Engineer: What is the target, and where does the binder sit on it?

Analyst: It is a protein containing an ArsR-type helix-turn-helix domain. The site is mostly helical, taking in a long helix toward the C-terminus and a patch near the N-terminus. The structures and binding effects discussed here are all computed, and none has been measured.

Engineer: The target sequence is: MGKYDPAIQEIFHALADPTRCAIVAALGQGPCTVSMLAEPFQMALPSLMKHLAVLERSGVVRSHKQGRIRTCELVPARLEQAEQWLAAQRAVWEARADRMVAFVETLHRQEQAHGRGRR

The starting design, a 69-residue minibinder, is: SASRLRRALRAALRSFERMQRLFERYQRRYAGNPEFQRFFKDLFGQDSEEYERALRRLIRLLRRILASD

This is the structural model for those sequences.
Amino acid sequence: MGKYDPAIQEIFHALADPTRCAIVAALGQGPCTVSMLAEPFQMALPSLMKHLAVLERSGVVRSHKQGRIRTCELVPARLEQAEQWLAAQRAVWEARADRMVAFVETLHRQEQAHGRGRR
Amino acid sequence: SASRLRRALRAALRSFERMQRLFERYQRRYAGNPEFQRFFKDLFGQDSEEYERALRRLIRLLRRILASD
């Protein structure tokens, strides 16, 4: 297992928070201004900006400022990267689990055969 | 999309939890069996304790993400 892609670790840490998951869900409907995001969460603006900074640092969200208005949007390629990584890990671990079960069955059959052979 | 990612998270978590259960069961039963220990090292390429710790850490992280919804 060990450490591997820090970008993937950053994505998962950014998503391990209810507020950030809700922000991502809101942005799933399209780009939103910071003002549009602030109202549903009923939280102080500095706290919302802290969450957005975490999401931006992970690459899940990007923003653009035009004048006094900041607009946020998802980076779909980043979410897809995480999804693809999970699928690859699942495939590796399922194959390893299957091989371990098969090997243990071999050990179990050897134990059964020796017990029966004593009779 | 976010929905696809959540489905992938759930599927991966089920697989990781299956492996965790197998590790716990077979390590307890076969820890002193040299054939099992050789098989494990060949399959994972490293120390089984290190793999178990890494797997527990990953499972906790994924559970936190899914519980955050």

How do they fit together?

Analyst: The binder has three helices. Helix 1 runs along the target's long helix from Ala82 to Leu107, helix 2 covers Trp93 to Leu107, and helix 3 reaches from Trp93 across to Phe12 and Ala16.

Engineer: What happens when the binder's alanine 12 goes to arginine?

Analyst: It ranks far lower than the start, which remains the running best. Alanine in helix 1 lies against the target's Leu86 and Arg90. Arginine touches both too, but puts a positive charge beside Arg90, and the binder's Ser15 loses its hydrogen bond to Glu94. Crowding and charge repulsion are plausible causes.

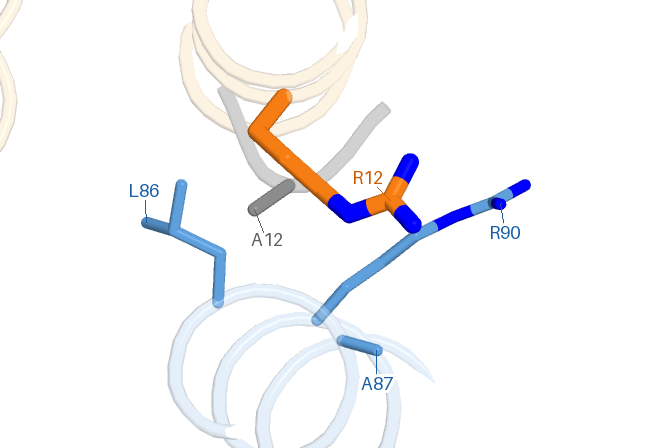
Alanine 12 to arginine near the target's Leu86 and Arg90, with the old side chain gray, the new one orange and target residues blue. In every panel, a dashed line is a polar contact in that particular model; the text follows the consensus of the predictions, so the two can differ.

Engineer: And leucine 22 to phenylalanine, further along helix 1?

Analyst: Computed binding goes up, and this design becomes the running best. Leucine reaches only the target's Val101, whereas phenylalanine spans Trp93, Met100, Val101 and Val104. The broad ring probably covers this hydrophobic surface more fully. The binder's Tyr30 also gains hydrogen bonds to Glu111 and the His108 backbone, although its Phe16 and Phe23 lose contact with Trp93.

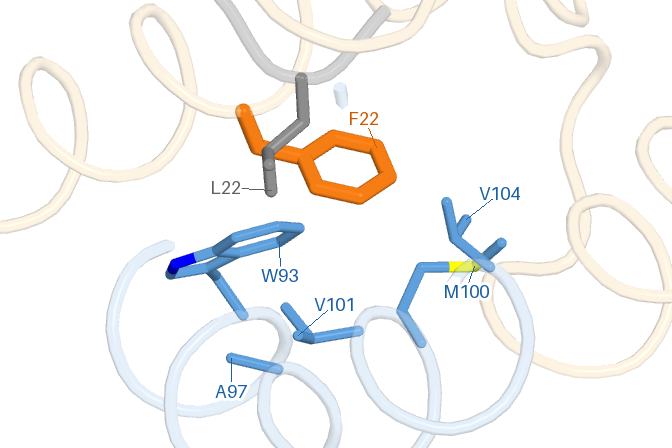
Leucine 22 to phenylalanine, with the target's Trp93, Met100, Val101 and Val104.

Engineer: How does tyrosine 51 to phenylalanine fare in helix 3?

Analyst: It underperforms the running best in silico, so tyrosine stays. In the running best, tyrosine rests on the target's Met1. Phenylalanine meets Trp93 instead, while the binder's Phe22 and Phe44 lose that residue. Removing the hydroxyl may shift the packing, but no lost hydrogen bond accounts for the result.

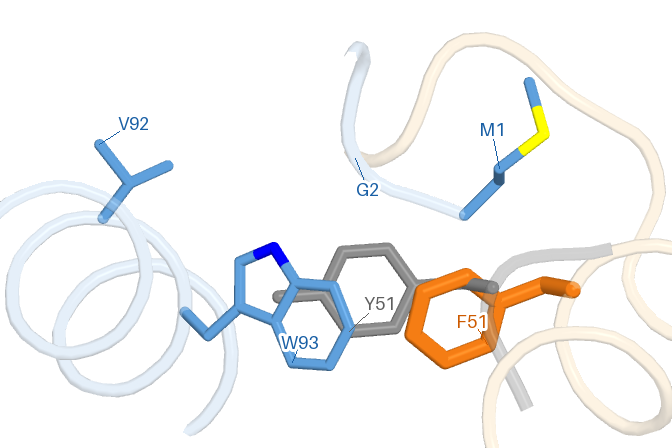
Tyrosine 51 to phenylalanine, with the target's Met1 and Trp93.

Engineer: What about aspartate 47 to glutamate?

Analyst: That design comes out far behind in the prediction and is dropped. Neither side chain makes a lasting target contact from this loop between helices 2 and 3, so direct contacts don't explain it. The binder's Phe22 does lose Trp93 and Val104. Perhaps the shorter aspartate supports a loop shape that positions the helices.

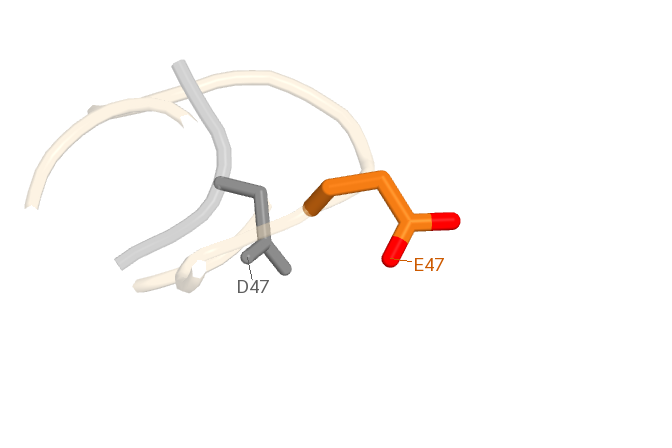
Aspartate 47 to glutamate, with the old binder laid onto the new pose and no target residue near enough to draw.

Engineer: Back in helix 1, what does phenylalanine 16 to leucine do?

Analyst: It is expected to enhance affinity, and it joins Phe22 in the running best. Phenylalanine contacts the target's Met1, Leu86, Gln89 and Arg90; leucine keeps Met1 and trades the rest for Trp93. The binder's Ala8 now reaches Leu86 and its Ala11 backbone hydrogen-bonds to Arg90, though its Met19 and Phe22 leave Trp93. A less bulky side chain may let the helix settle more closely.

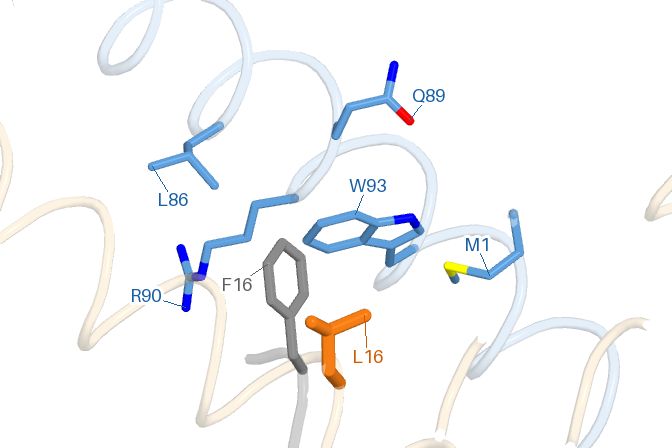
Phenylalanine 16 to leucine, with the target's Met1, Leu86, Gln89, Arg90 and Trp93.

Engineer: What comes of alanine 8 to valine?

Analyst: It ranks about level with the running best, which keeps alanine. Both residues sit against the target's Glu83 and Leu86 from early in helix 1. There seems to be room for valine's extra methyl groups, but they find no new partner.

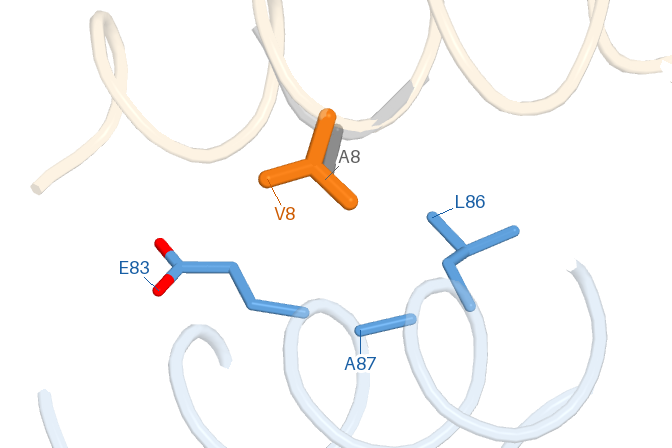
Alanine 8 to valine, with the target's Glu83 and Leu86.

Engineer: And leucine 5 to phenylalanine, a turn earlier?

Analyst: Computed binding is essentially unchanged, and leucine stays. Leucine touches the target's Ala82 and Glu83, and the ring adds Phe12, Leu15 and Leu86. Those are suitable hydrophobic partners, so the contacts leave the lack of gain unexplained.

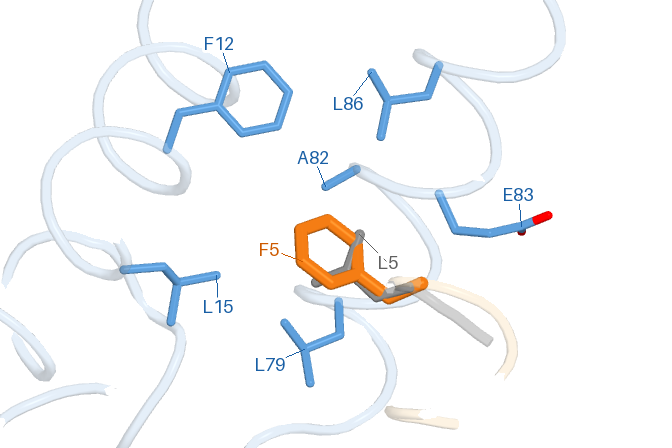
Leucine 5 to phenylalanine, with the target's Phe12, Leu15, Ala82, Glu83 and Leu86.

Engineer: In helix 2, how does leucine 43 to valine compare?

Analyst: The two come out about even in the prediction, so the running best stands. The shorter valine loses the target's Met100 but still lies against Arg96 and Arg99. It also keeps the hydrogen bond from the binder's backbone to Arg96, which may matter more here than side-chain length.

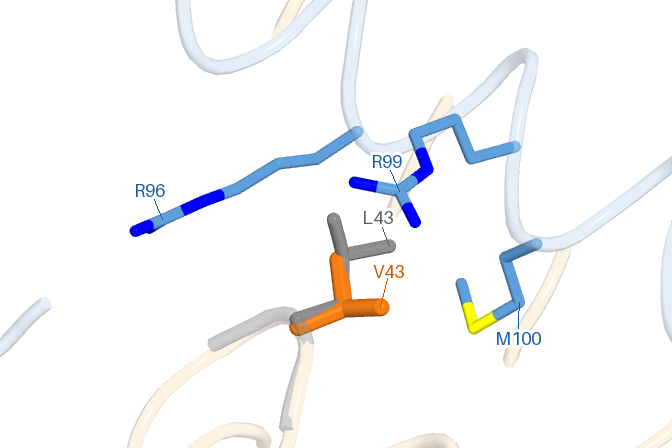
Leucine 43 to valine, with the target's Arg96, Arg99 and Met100.

Engineer: What if leucine 16 goes to glutamine?

Analyst: It performs about the same in silico, and leucine is retained. Glutamine holds the target's Trp93 but lets go of Met1, and the binder's Ala11 and Ser15 lose their hydrogen bonds to Arg90. Since a polar residue matches leucine, the earlier gain may owe more to shedding the ring than to hydrophobicity or those bonds.

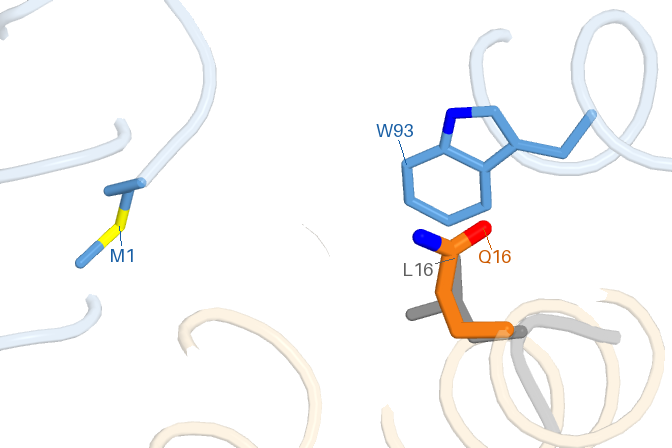
Leucine 16 to glutamine, with the target's Met1 and Trp93.

Engineer: How about alanine 12 to leucine?

Analyst: Computed binding drops sharply, so alanine stays. In the running best it nestles against the target's Leu86 and Trp93. Leucine loses both and meets Arg90 instead, while the binder's Ala8 and Arg18 lose Glu83 and Ala97, respectively. With both charged and neutral replacements faring so badly, size looks like the shared problem.

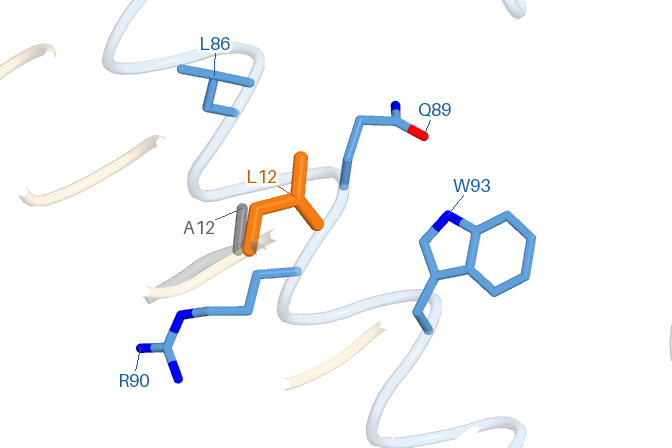
Alanine 12 to leucine, with the target's Leu86, Arg90 and Trp93.

Engineer: With Leu16 now in the binder, what does tyrosine 51 to phenylalanine do?

Analyst: It ranks lower again and is not kept. This time both rings touch the target's Met1, while the binder's Arg18 and Met19 lose Ala97. The move onto Trp93 therefore cannot explain both results. The hydroxyl appears to help, though the contacts don't show how.

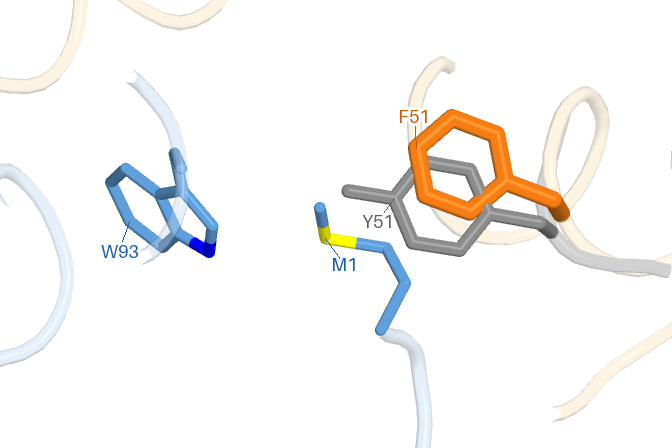
Tyrosine 51 to phenylalanine, with the target's Met1 and Trp93.

Engineer: And arginine 29 to isoleucine, late in helix 1?

Analyst: No real change in affinity is expected, and arginine remains. It forms a salt bridge with the target's Glu111, whereas isoleucine has no persistent contact. An ion pair at the edge of an interface competes with water, which may be why this one is dispensable.

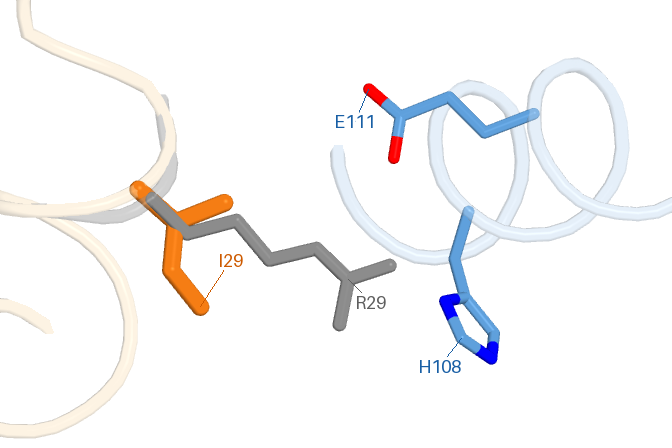
Arginine 29 to isoleucine, with the target's His108 and Glu111.

Engineer: What is the effect of leucine 9 to lysine?

Analyst: It is expected to reduce affinity greatly, so it is set aside. Both side chains reach the target's Leu86 from helix 1, but with lysine the binder's Leu61 and Leu62 lose the target's Phe12. A charge probably sits poorly in this hydrophobic cluster and disturbs the neighboring helix 3.

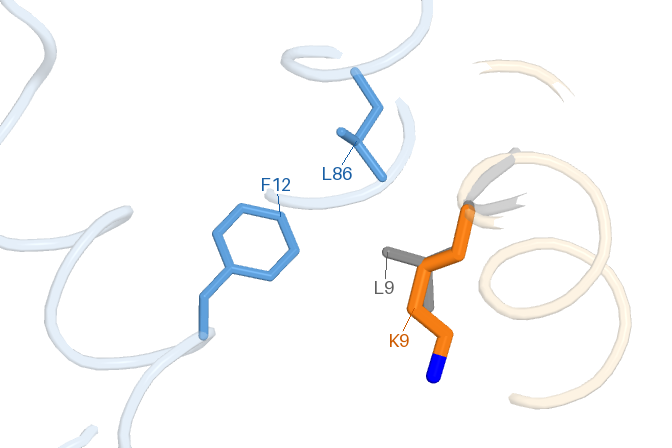
Leucine 9 to lysine, with the target's Phe12 and Leu86.

Engineer: Where does tyrosine 30 to leucine land?

Analyst: It ranks roughly alongside the running best, which keeps tyrosine. From the end of helix 1, tyrosine lies against the target's Val104, Leu107 and Glu111; leucine only grazes Val104 and Leu107. This end may contribute little, or a new contact between the binder's Met19 and the target's Met100 may compensate.

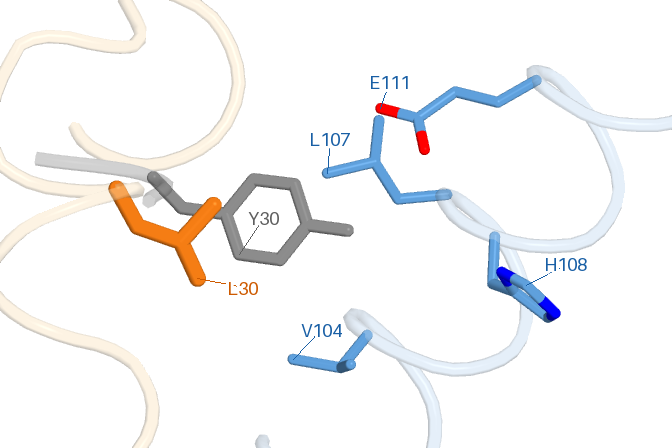
Tyrosine 30 to leucine, with the target's Val104, Leu107 and Glu111.

Engineer: What about alanine 11 to isoleucine?

Analyst: Computed binding holds about steady, and alanine is kept. Isoleucine still touches the target's Arg90, but the hydrogen bonds to it from this position's backbone and the binder's Ser15 disappear. Unlike its neighbor at 12, this helix 1 position apparently has room for bulk.

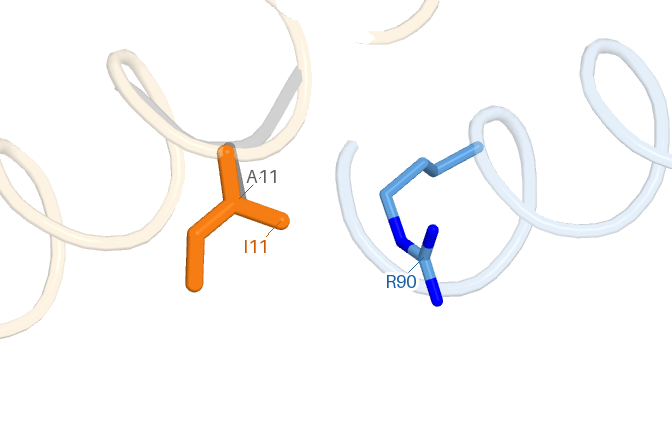
Alanine 11 to isoleucine, with the target's Arg90.

Engineer: In helix 3, how does leucine 61 to arginine do?

Analyst: It underperforms by a wide margin in silico, so leucine stays. Leucine sits against the target's Phe12 and His13. Arginine only brushes Phe12, and the binder's Leu62 loses it too. As at position 9, a charged side chain seems to disrupt the nonpolar packing around that ring.

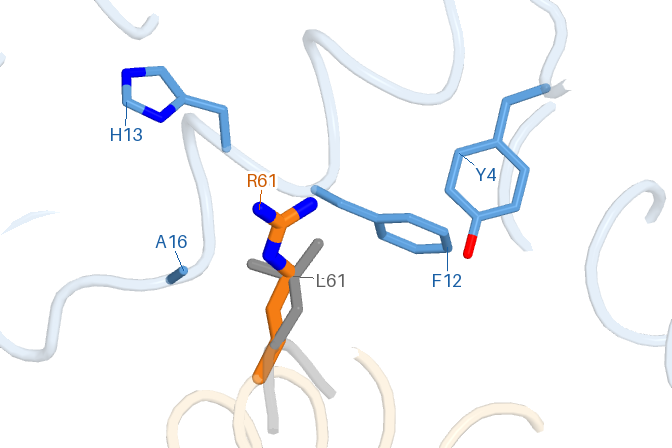
Leucine 61 to arginine, with the target's Phe12 and His13.

Engineer: And serine 68 to tyrosine, in the binder's tail?

Analyst: The prediction puts it about on a par with the running best, and serine remains. Serine touches the target's Pro18 and Cys21, and tyrosine adds Ala16 and Asp17. Extra contact from a probably mobile tail may be worth little.

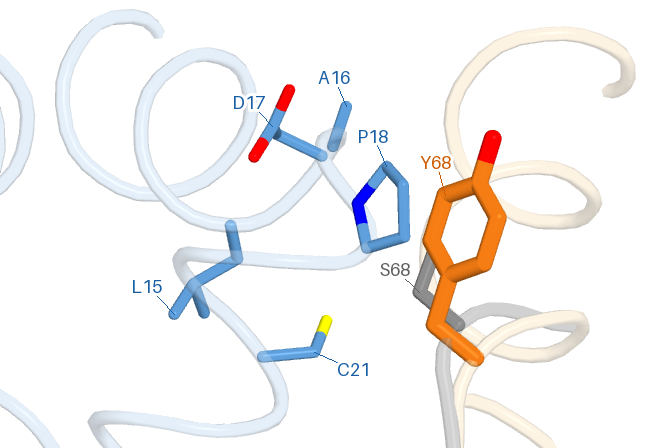
Serine 68 to tyrosine, with the target's Ala16, Asp17, Pro18 and Cys21.

Engineer: Which design is best overall?

Analyst: The one carrying the substitutions leucine 22 to phenylalanine and phenylalanine 16 to leucine. It ranks far higher than the start, and its interface is predicted with confidence.

Its sequence is: SASRLRRALRAALRSLERMQRFFERYQRRYAGNPEFQRFFKDLFGQDSEEYERALRRLIRLLRRILASD

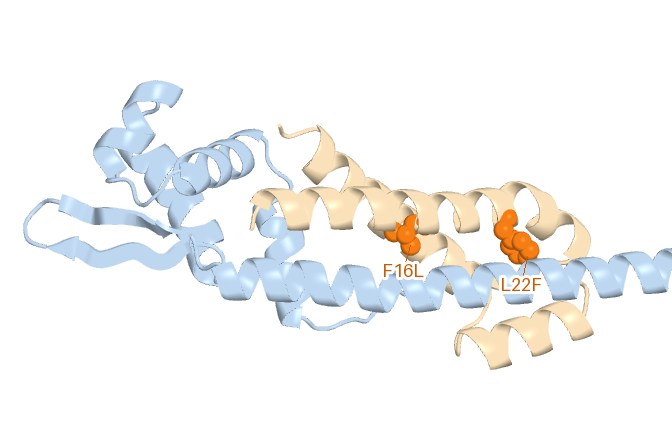
The whole final complex, with the target pale blue, the binder pale orange and the side chains that differ from the start as orange spheres.

Engineer: So what does this target want from a binder?

Analyst: The predictions favor hydrophobic coverage with well-matched sizes. Binder position 22 suits an aromatic ring over the target's Met100, Val101 and Val104, with the binder's Phe36, Phe39, Phe40 and Phe44 also gathered around Met100. Near the target's Leu86 and Trp93, position 12 favors tiny alanine, and position 16 a medium side chain such as leucine or glutamine. Leucines at 9 and 61 suit the patch formed by the target's Leu86 and Phe12. Tyrosine at 51 and aspartate at 47 are both preferred over close relatives, for less evident reasons.

Positions 5, 8, 11, 29, 30, 43 and 68 each tolerate the substitution tried, so adding contacts alone does not ensure a predicted gain. What the predictions most clearly disfavor is bulk at 12, positive charge at 9 or 61, and a longer acidic side chain at 47.